A nanobody against a DUF2237 domain-containing protein

The target is a DUF2237 domain-containing protein, and the chain used here may be just one domain of it. Its binding site is mostly helical, a patch of nonpolar side chains with acidic and other polar groups alongside.

Target sequence: MISFEHSNQSTPASKSPVGQPDRNVLGGTLAPCSLDPLTGFFRDGCCRSGPDDVGVHTVCAVMTKDFLIFTVAVGNDLVTPHPEWGFAGLVAGDHWCLCAARWLEAAQAGSAPPVILEATHERSLDVIPLALLKQNAFKQA

Starting nanobody (VHH): EVQLVESGGGLVQAGESLRLSCAASGSTFSFKLMGWYRQPPGKQREGVAAIGRRGGTGYAESVKGRFAISKANAKNTVYLQMNSLRPEDTAVYYCKVSEGFKGYWGQGTQVTVSS

Backbone model:
Amino acid sequence: MISFEHSNQSTPASKSPVGQPDRNVLGGTLAPCSLDPLTGFFRDGCCRSGPDDVGVHTVCAVMTKDFLIFTVAVGNDLVTPHPEWGFAGLVAGDHWCLCAARWLEAAQAGSAPPVILEATHERSLDVIPLALLKQNAFKQA
Amino acid sequence: EVQLVESGGGLVQAGESLRLSCAASGSTFSFKLMGWYRQPPGKQREGVAAIGRRGGTGYAESVKGRFAISKANAKNTVYLQMNSLRPEDTAVYYCKVSEGFKGYWGQGTQVTVSS
């Protein structure tokens, strides 16, 4: 009975506790992931998580064409717009808070998108080894 | 030892079709991902199409509706049907298969589409 309603984007998630800092996978303060597209379980641009975030949407990833093709092929369609949910679909270059298990699935297939470690929440480590995230770190110019 | 052999490339006119094949040998396959990539002249290699273990498919936007990926598990073969070819589809096409953290690439087959 966990999956529920989701229409999703219009249904607010539980708020994170005020005043507690969220930490990234490097032990620092969690950086924002994206405001355009607006991402995050709480729709605040950060890959924060809470008790209601069954998908653990904590990995800030830079979308690639390869990942988007892969993830659609395995049942995670991030490309098709869903206006009824306020989701415009993703294109390569967008930053997005991915479900940790979906990121790991892509890594096992050689199609993982690069990760912004400073914006990836430490809870991702419950699913993904740190070494694997570091091997796929996004390198900015 | 897994070996991938691509075939079906060649020179064709715009608007024509080609069918690429990638036969895998060296073991029985149940790969998590099988797919096609291409490298246009002077450009980076890009994904074209993928098919998952259960048969779900994904496509690059530039080929959606014109290309169709499929597989024949009994033959350990993945196919790419390329219809309505355009000069911008000119590239070396590579087959890739993946399982776990191991990926295998073919040597590539040239597709050239003249106008």

Residues are numbered sequentially along each chain, not by an antibody scheme. All the structures are computer models, and every effect on binding is predicted from them rather than measured.

One helical stretch of the target contributes D66, I69, F70, V72, A73 and V74. Another contributes L104, E105, A107, Q108 and A109, followed by the loop residues G110 and S111, and the helical L132 completes the site. In the starting nanobody, L33 of CDR1 rests against target F70 and A109, while framework Y37 lies against target D66 and hydrogen-bonds to it. In CDR3, K96 and S98 hydrogen-bond to the target backbone at G110 and A109 respectively, and F101 sits against target A107, Q108 and L132. Each round alters the best design so far, called the template, and is compared with it.

Round 1 makes the change G52A in CDR2, where the glycine only grazes target A73. The variant is predicted to bind more tightly. The alanine lightly touches both A73 and V74 of the target. Its methyl group probably adds a little nonpolar contact, and it may also stiffen the loop. G52A enters the template.

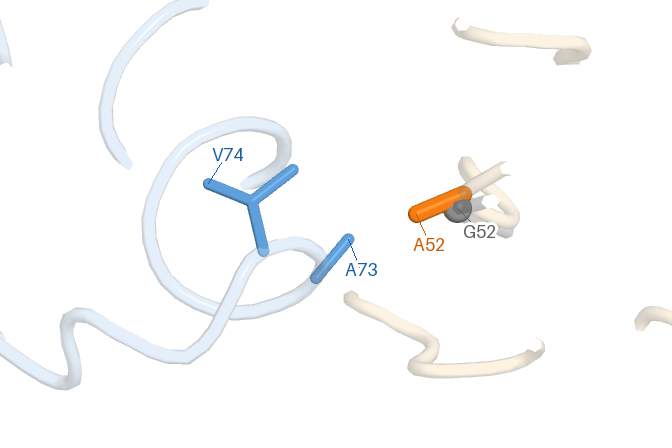
G52A is shown near target A73 and V74, with the old side chain in gray, the new one in orange and target residues in blue. Dashes in these pictures mark polar contacts in a single prediction; the text follows the consensus of the predictions, so the two can differ.

Round 2 tests A50L/S98A. In CDR2, A50 just reaches target I69 and A73, while in CDR3, S98 lies against target A109 and hydrogen-bonds to its backbone. Together the changes are predicted to boost binding greatly. L50 settles against target I69 and F70, A98 keeps the contact with A109 without the hydrogen bond, and binder A52 now sits firmly against target V74. Leucine plausibly covers hydrophobic surface that alanine is too short to reach, but neither change is tested alone, so the credit belongs to the pair. Both are carried forward.

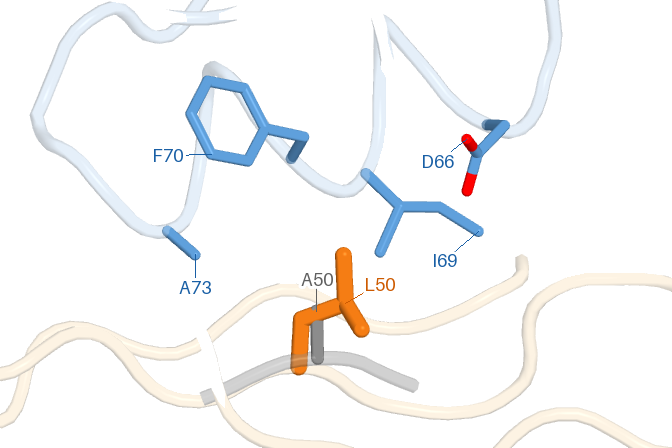
A50L is shown with target D66, I69, F70 and A73.

Round 3 tries L33F in CDR1, replacing the leucine that rests against target F70 and A109. This design is predicted to bind far more weakly. The phenylalanine meets the same target residues, and binder K96 gains a hydrogen bond to the backbone of target G110. However, the backbone hydrogen bond that joins binder F101 to target Q108 in the template is lost. The larger, stiffer ring may nudge the nanobody out of register. The template keeps L33.

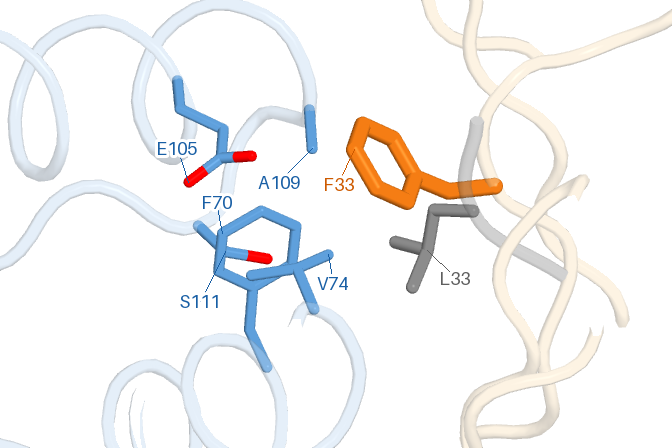
L33F is shown among target F70, V74, E105, A109 and S111.

In round 4 the changes are K32Q/K102V. In the template, K32 of CDR1 forms a salt bridge with target E105, and K102 of CDR3 brushes target Q108. The pair is predicted to diminish binding sharply, and the variant cannot be placed reliably on the target. Neutral glutamine cannot form the salt bridge, which is a likely cause, though the valine may contribute too. Neither change is kept.

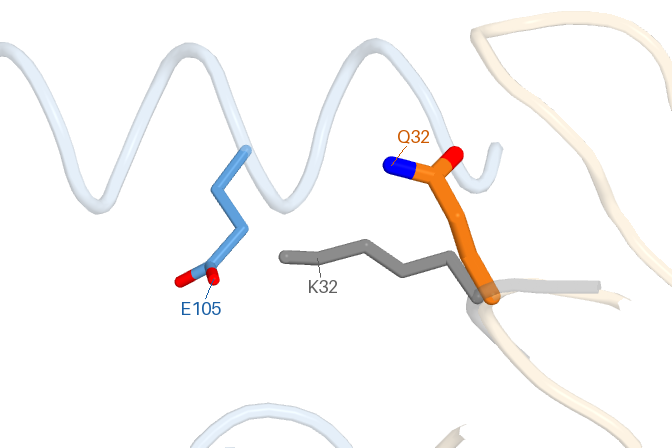
K32Q is shown beside target E105, with the variant superimposed on the template's pose.

Round 5 introduces G103V at a CDR3 glycine that has no consistent contact with the target. The resulting nanobody is predicted to bind more tightly. The valine lightly touches target A109 and G110, and binder K96 gains a hydrogen bond to target S111. With so little direct contact, the benefit may be partly indirect: a branched residue restricts the backbone and could hold CDR3 in a useful shape. G103V joins the template.

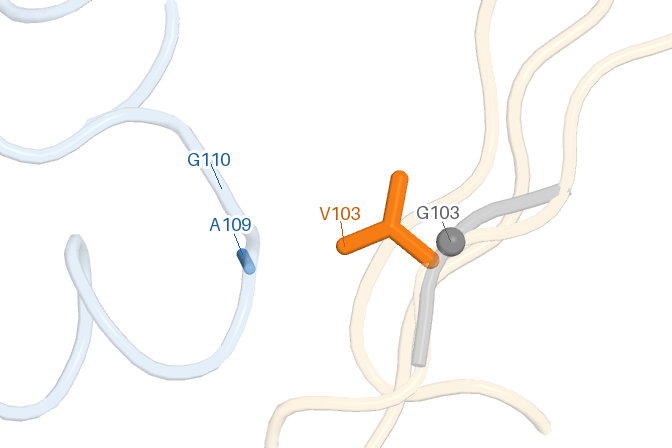
G103V is shown near target A109 and G110.

Round 6 makes G100Y in CDR3, where the glycine skims target Q108. Predicted binding is about the same. The tyrosine does lie against Q108, but covering a flexible polar side chain may be worth little, so an added contact need not be a gain. The template retains glycine.

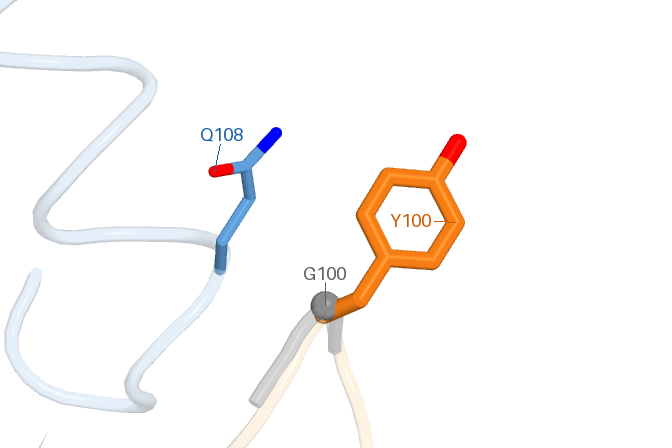
G100Y is shown with target Q108.

Round 7 tests E99Q at the neighboring CDR3 position, whose glutamate has only marginal contact with target Q108. The variant is predicted to bind about as tightly as the template. Glutamine makes the same faint contact, suggesting that the negative charge here neither helps nor hinders much. The change is not adopted.

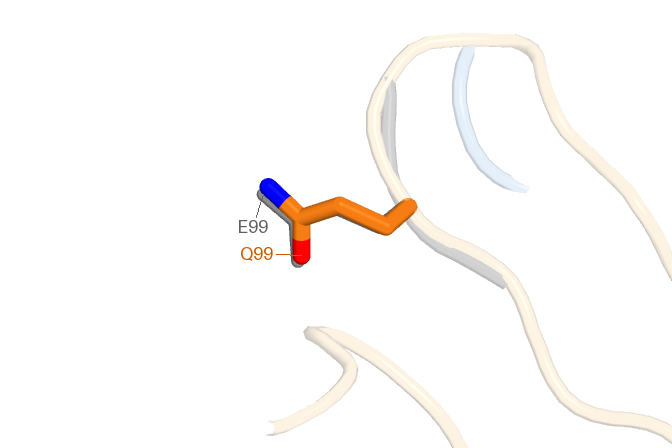
E99Q is shown with no target residue near enough to draw.

Round 8 returns to CDR1 with L33Q, again replacing the leucine that meets target F70 and A109. The change is predicted to diminish binding greatly, and no dependable bound arrangement emerges. Glutamine is close to leucine in size, but its amide is probably a poor match for these nonpolar partners. Taken with L33F, this suggests that both shape and hydrophobicity matter here. Leucine stays.

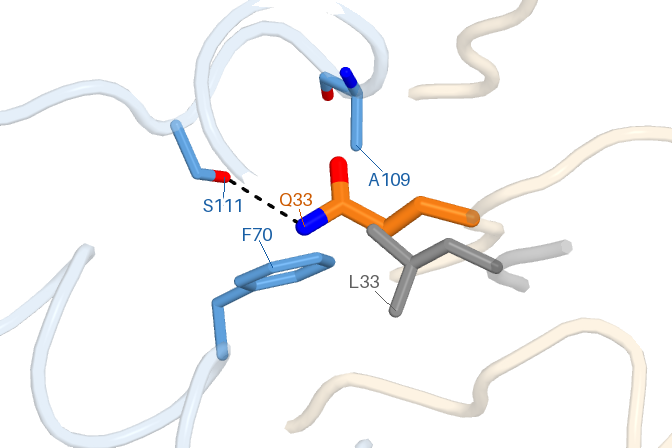
L33Q is shown with target F70, A109 and S111.

Round 9 combines L33K/G58S. Binder L33 contacts target F70 and A109, and G58 in CDR2 grazes target I69, V72 and A73. The combination is predicted to bind much more weakly, and its position on the target is uncertain. Putting a charge against a hydrophobic patch is usually costly, which fits the other results at position 33, but the effect of the serine cannot be separated out. Both changes are dropped.

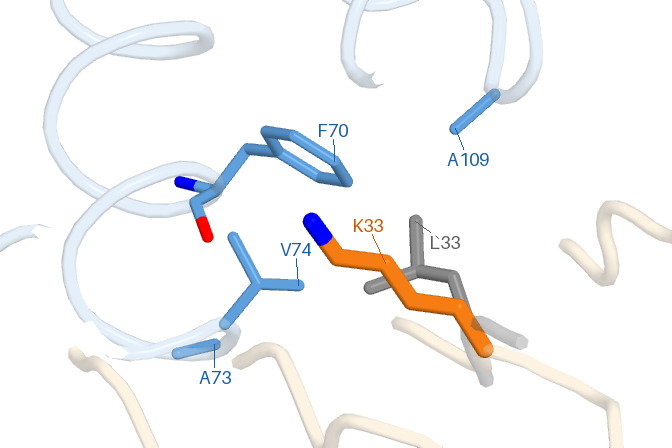
L33K is shown with target F70, A73, V74 and A109, the variant overlaid on the template's pose.

Round 10 alters adjacent CDR2 residues with T57N/G58L. T57 lightly touches target V72 and A73, and G58 brushes those residues and I69. This pair is predicted to diminish binding severely, leaving no trustworthy model of the contacts. Leucine may be too bulky where glycine lies close to the target helix, although a role for the asparagine cannot be excluded. The template is unchanged.

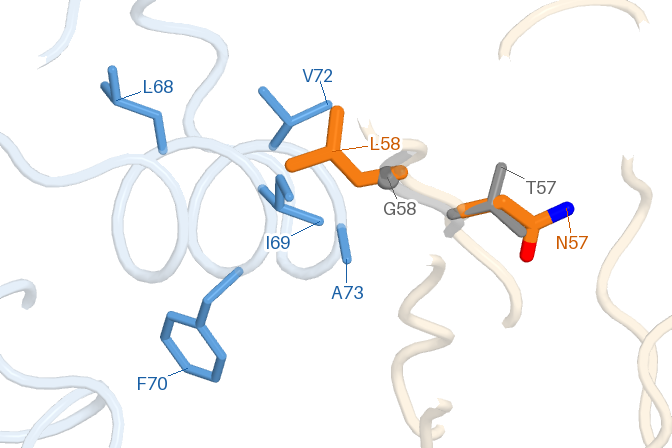
T57N/G58L is shown with target L68, I69, F70, V72 and A73, the variant overlaid on the template's pose.

Round 11 makes F101V in CDR3. The phenylalanine lies against target A107, Q108 and L132, and its backbone hydrogen-bonds to that of Q108. With valine, the nanobody is predicted to bind far more weakly. V101 merely grazes Q108, and binder K32 loses its contact with target E105, salt bridge included. The ring therefore seems to be an anchor that also keeps CDR1 in position. F101 remains in the template.

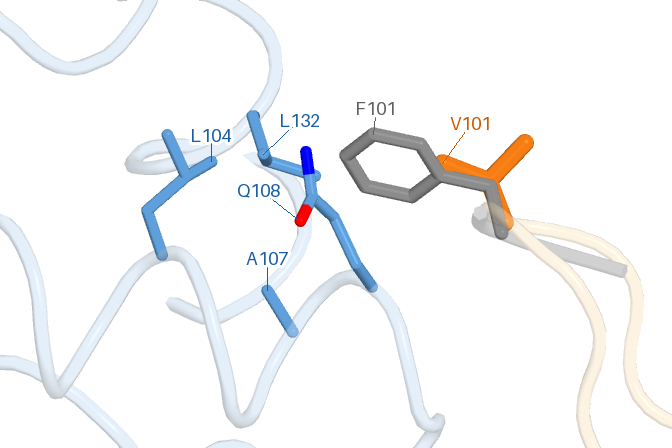
F101V is shown with target L104, A107, Q108 and L132.

Round 12 tests A98L/F101L in CDR3, where A98 rests on target A109 and F101 spans target A107, Q108 and L132. Much weaker binding is predicted. L98 still meets A109 and binder V103 now presses against it too, but L101 keeps only Q108, without the backbone hydrogen bond. Binder K32 loses its contact and salt bridge with target E105, and binder L33 loses target A109. The resemblance to F101V suggests that leucine cannot stand in for the ring either, though extra bulk at position 98 may share the blame. Neither change is retained.

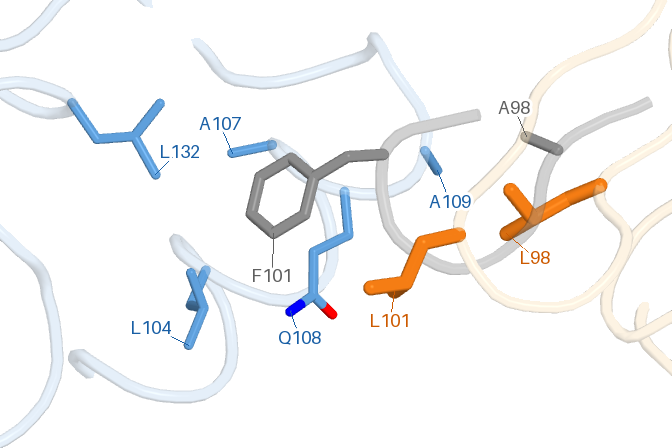
A98L/F101L is shown with target L104, A107, Q108, A109 and L132.

Round 13 tries G58D, at the CDR2 glycine that skims target I69, V72 and A73. This change is predicted to diminish binding greatly, and the complex cannot be modelled with confidence. Here position 58 is isolated as the cause. Aspartate brings both bulk and charge to a nonpolar helix face, and a lack of room, or a need for glycine's backbone freedom, would also fit the serine and leucine variants. The template keeps G58.

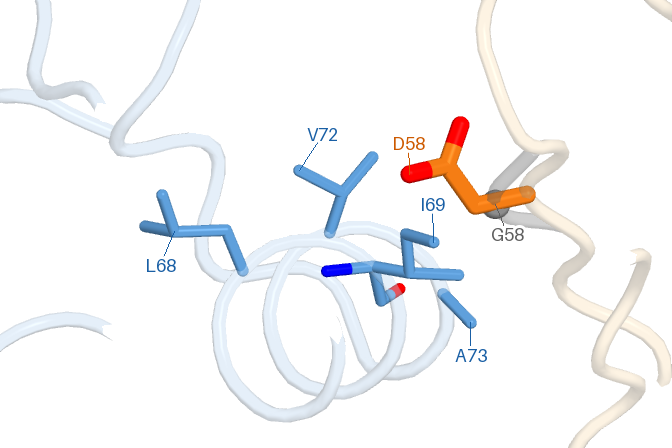
G58D is shown with target L68, I69, V72 and A73.

Round 14 makes K102N in CDR3, replacing a lysine in slight contact with target Q108. The change is predicted to leave binding essentially unaltered. Asparagine touches Q108 just as lightly, so the positive charge appears dispensable. This points toward K32Q as the problem in round 4 without proving it, since valine and asparagine may behave differently at position 102. The lysine stays.

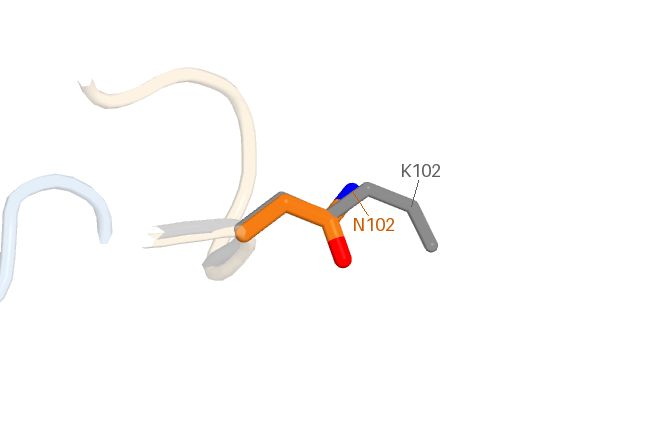
K102N is shown with no target residue within drawing range.

Round 15 tests T57I/Y59W in CDR2, where T57 grazes target V72 and A73 and Y59 grazes target I69. The variant is predicted to bind about as well as the template. Isoleucine and tryptophan make the same glancing contacts, so their extra nonpolar surface probably goes unused. The pair is not carried forward.

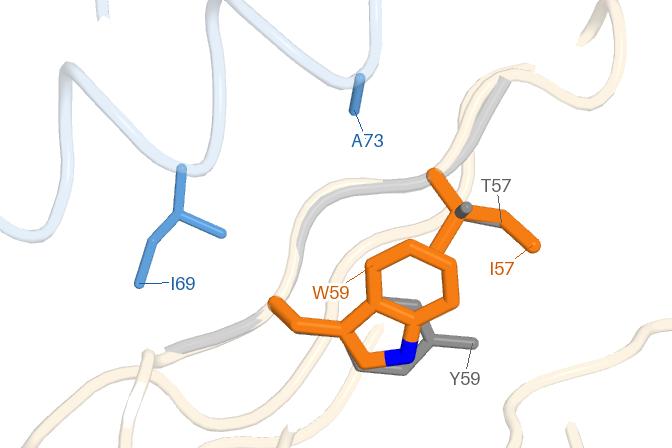
T57I/Y59W is shown with target I69 and A73.

The best design overall is the template reached in round 5, which carries A50L/G52A/S98A/G103V. It is predicted to bind far more tightly than the starting nanobody, and its interface is modelled with confidence.

Final sequence: EVQLVESGGGLVQAGESLRLSCAASGSTFSFKLMGWYRQPPGKQREGVALIARRGGTGYAESVKGRFAISKANAKNTVYLQMNSLRPEDTAVYYCKVAEGFKVYWGQGTQVTVSS

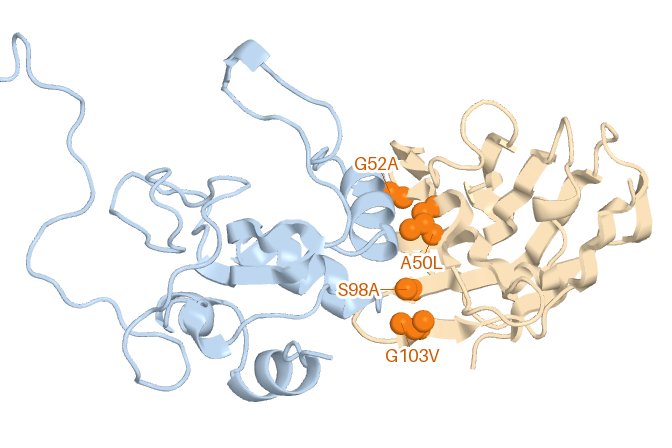
The whole final complex is shown with the target in pale blue, the binder in pale orange and the side chains that differ from the start as orange spheres.

For this target, the predictions favor a binder that covers both helical stretches with well-fitted nonpolar side chains. Binder L33 bridges target F70 and A109, and the aromatic F101 reaches target A107, Q108 and L132. Alanine at binder position 52 suits target V74. Leucine at 50, against target I69 and F70, is favored together with alanine at 98, against target A109, and valine is preferred to glycine at 103. Polar contacts accompany this core: binder K32 pairs with target E105, Y37 hydrogen-bonds to target D66, and K96 hydrogen-bonds to target S111 and the A109 backbone, although Y37 and K96 are never varied.

The changes tried at binder positions 99, 100 and 102, and the T57I/Y59W pair, offer no predicted gain. The predictions argue against a polar, charged or aromatic residue at 33, a smaller aliphatic residue at 101, and replacing the glycine at 58, most clearly with aspartate. More tentatively, they argue against giving up the positive charge at 32.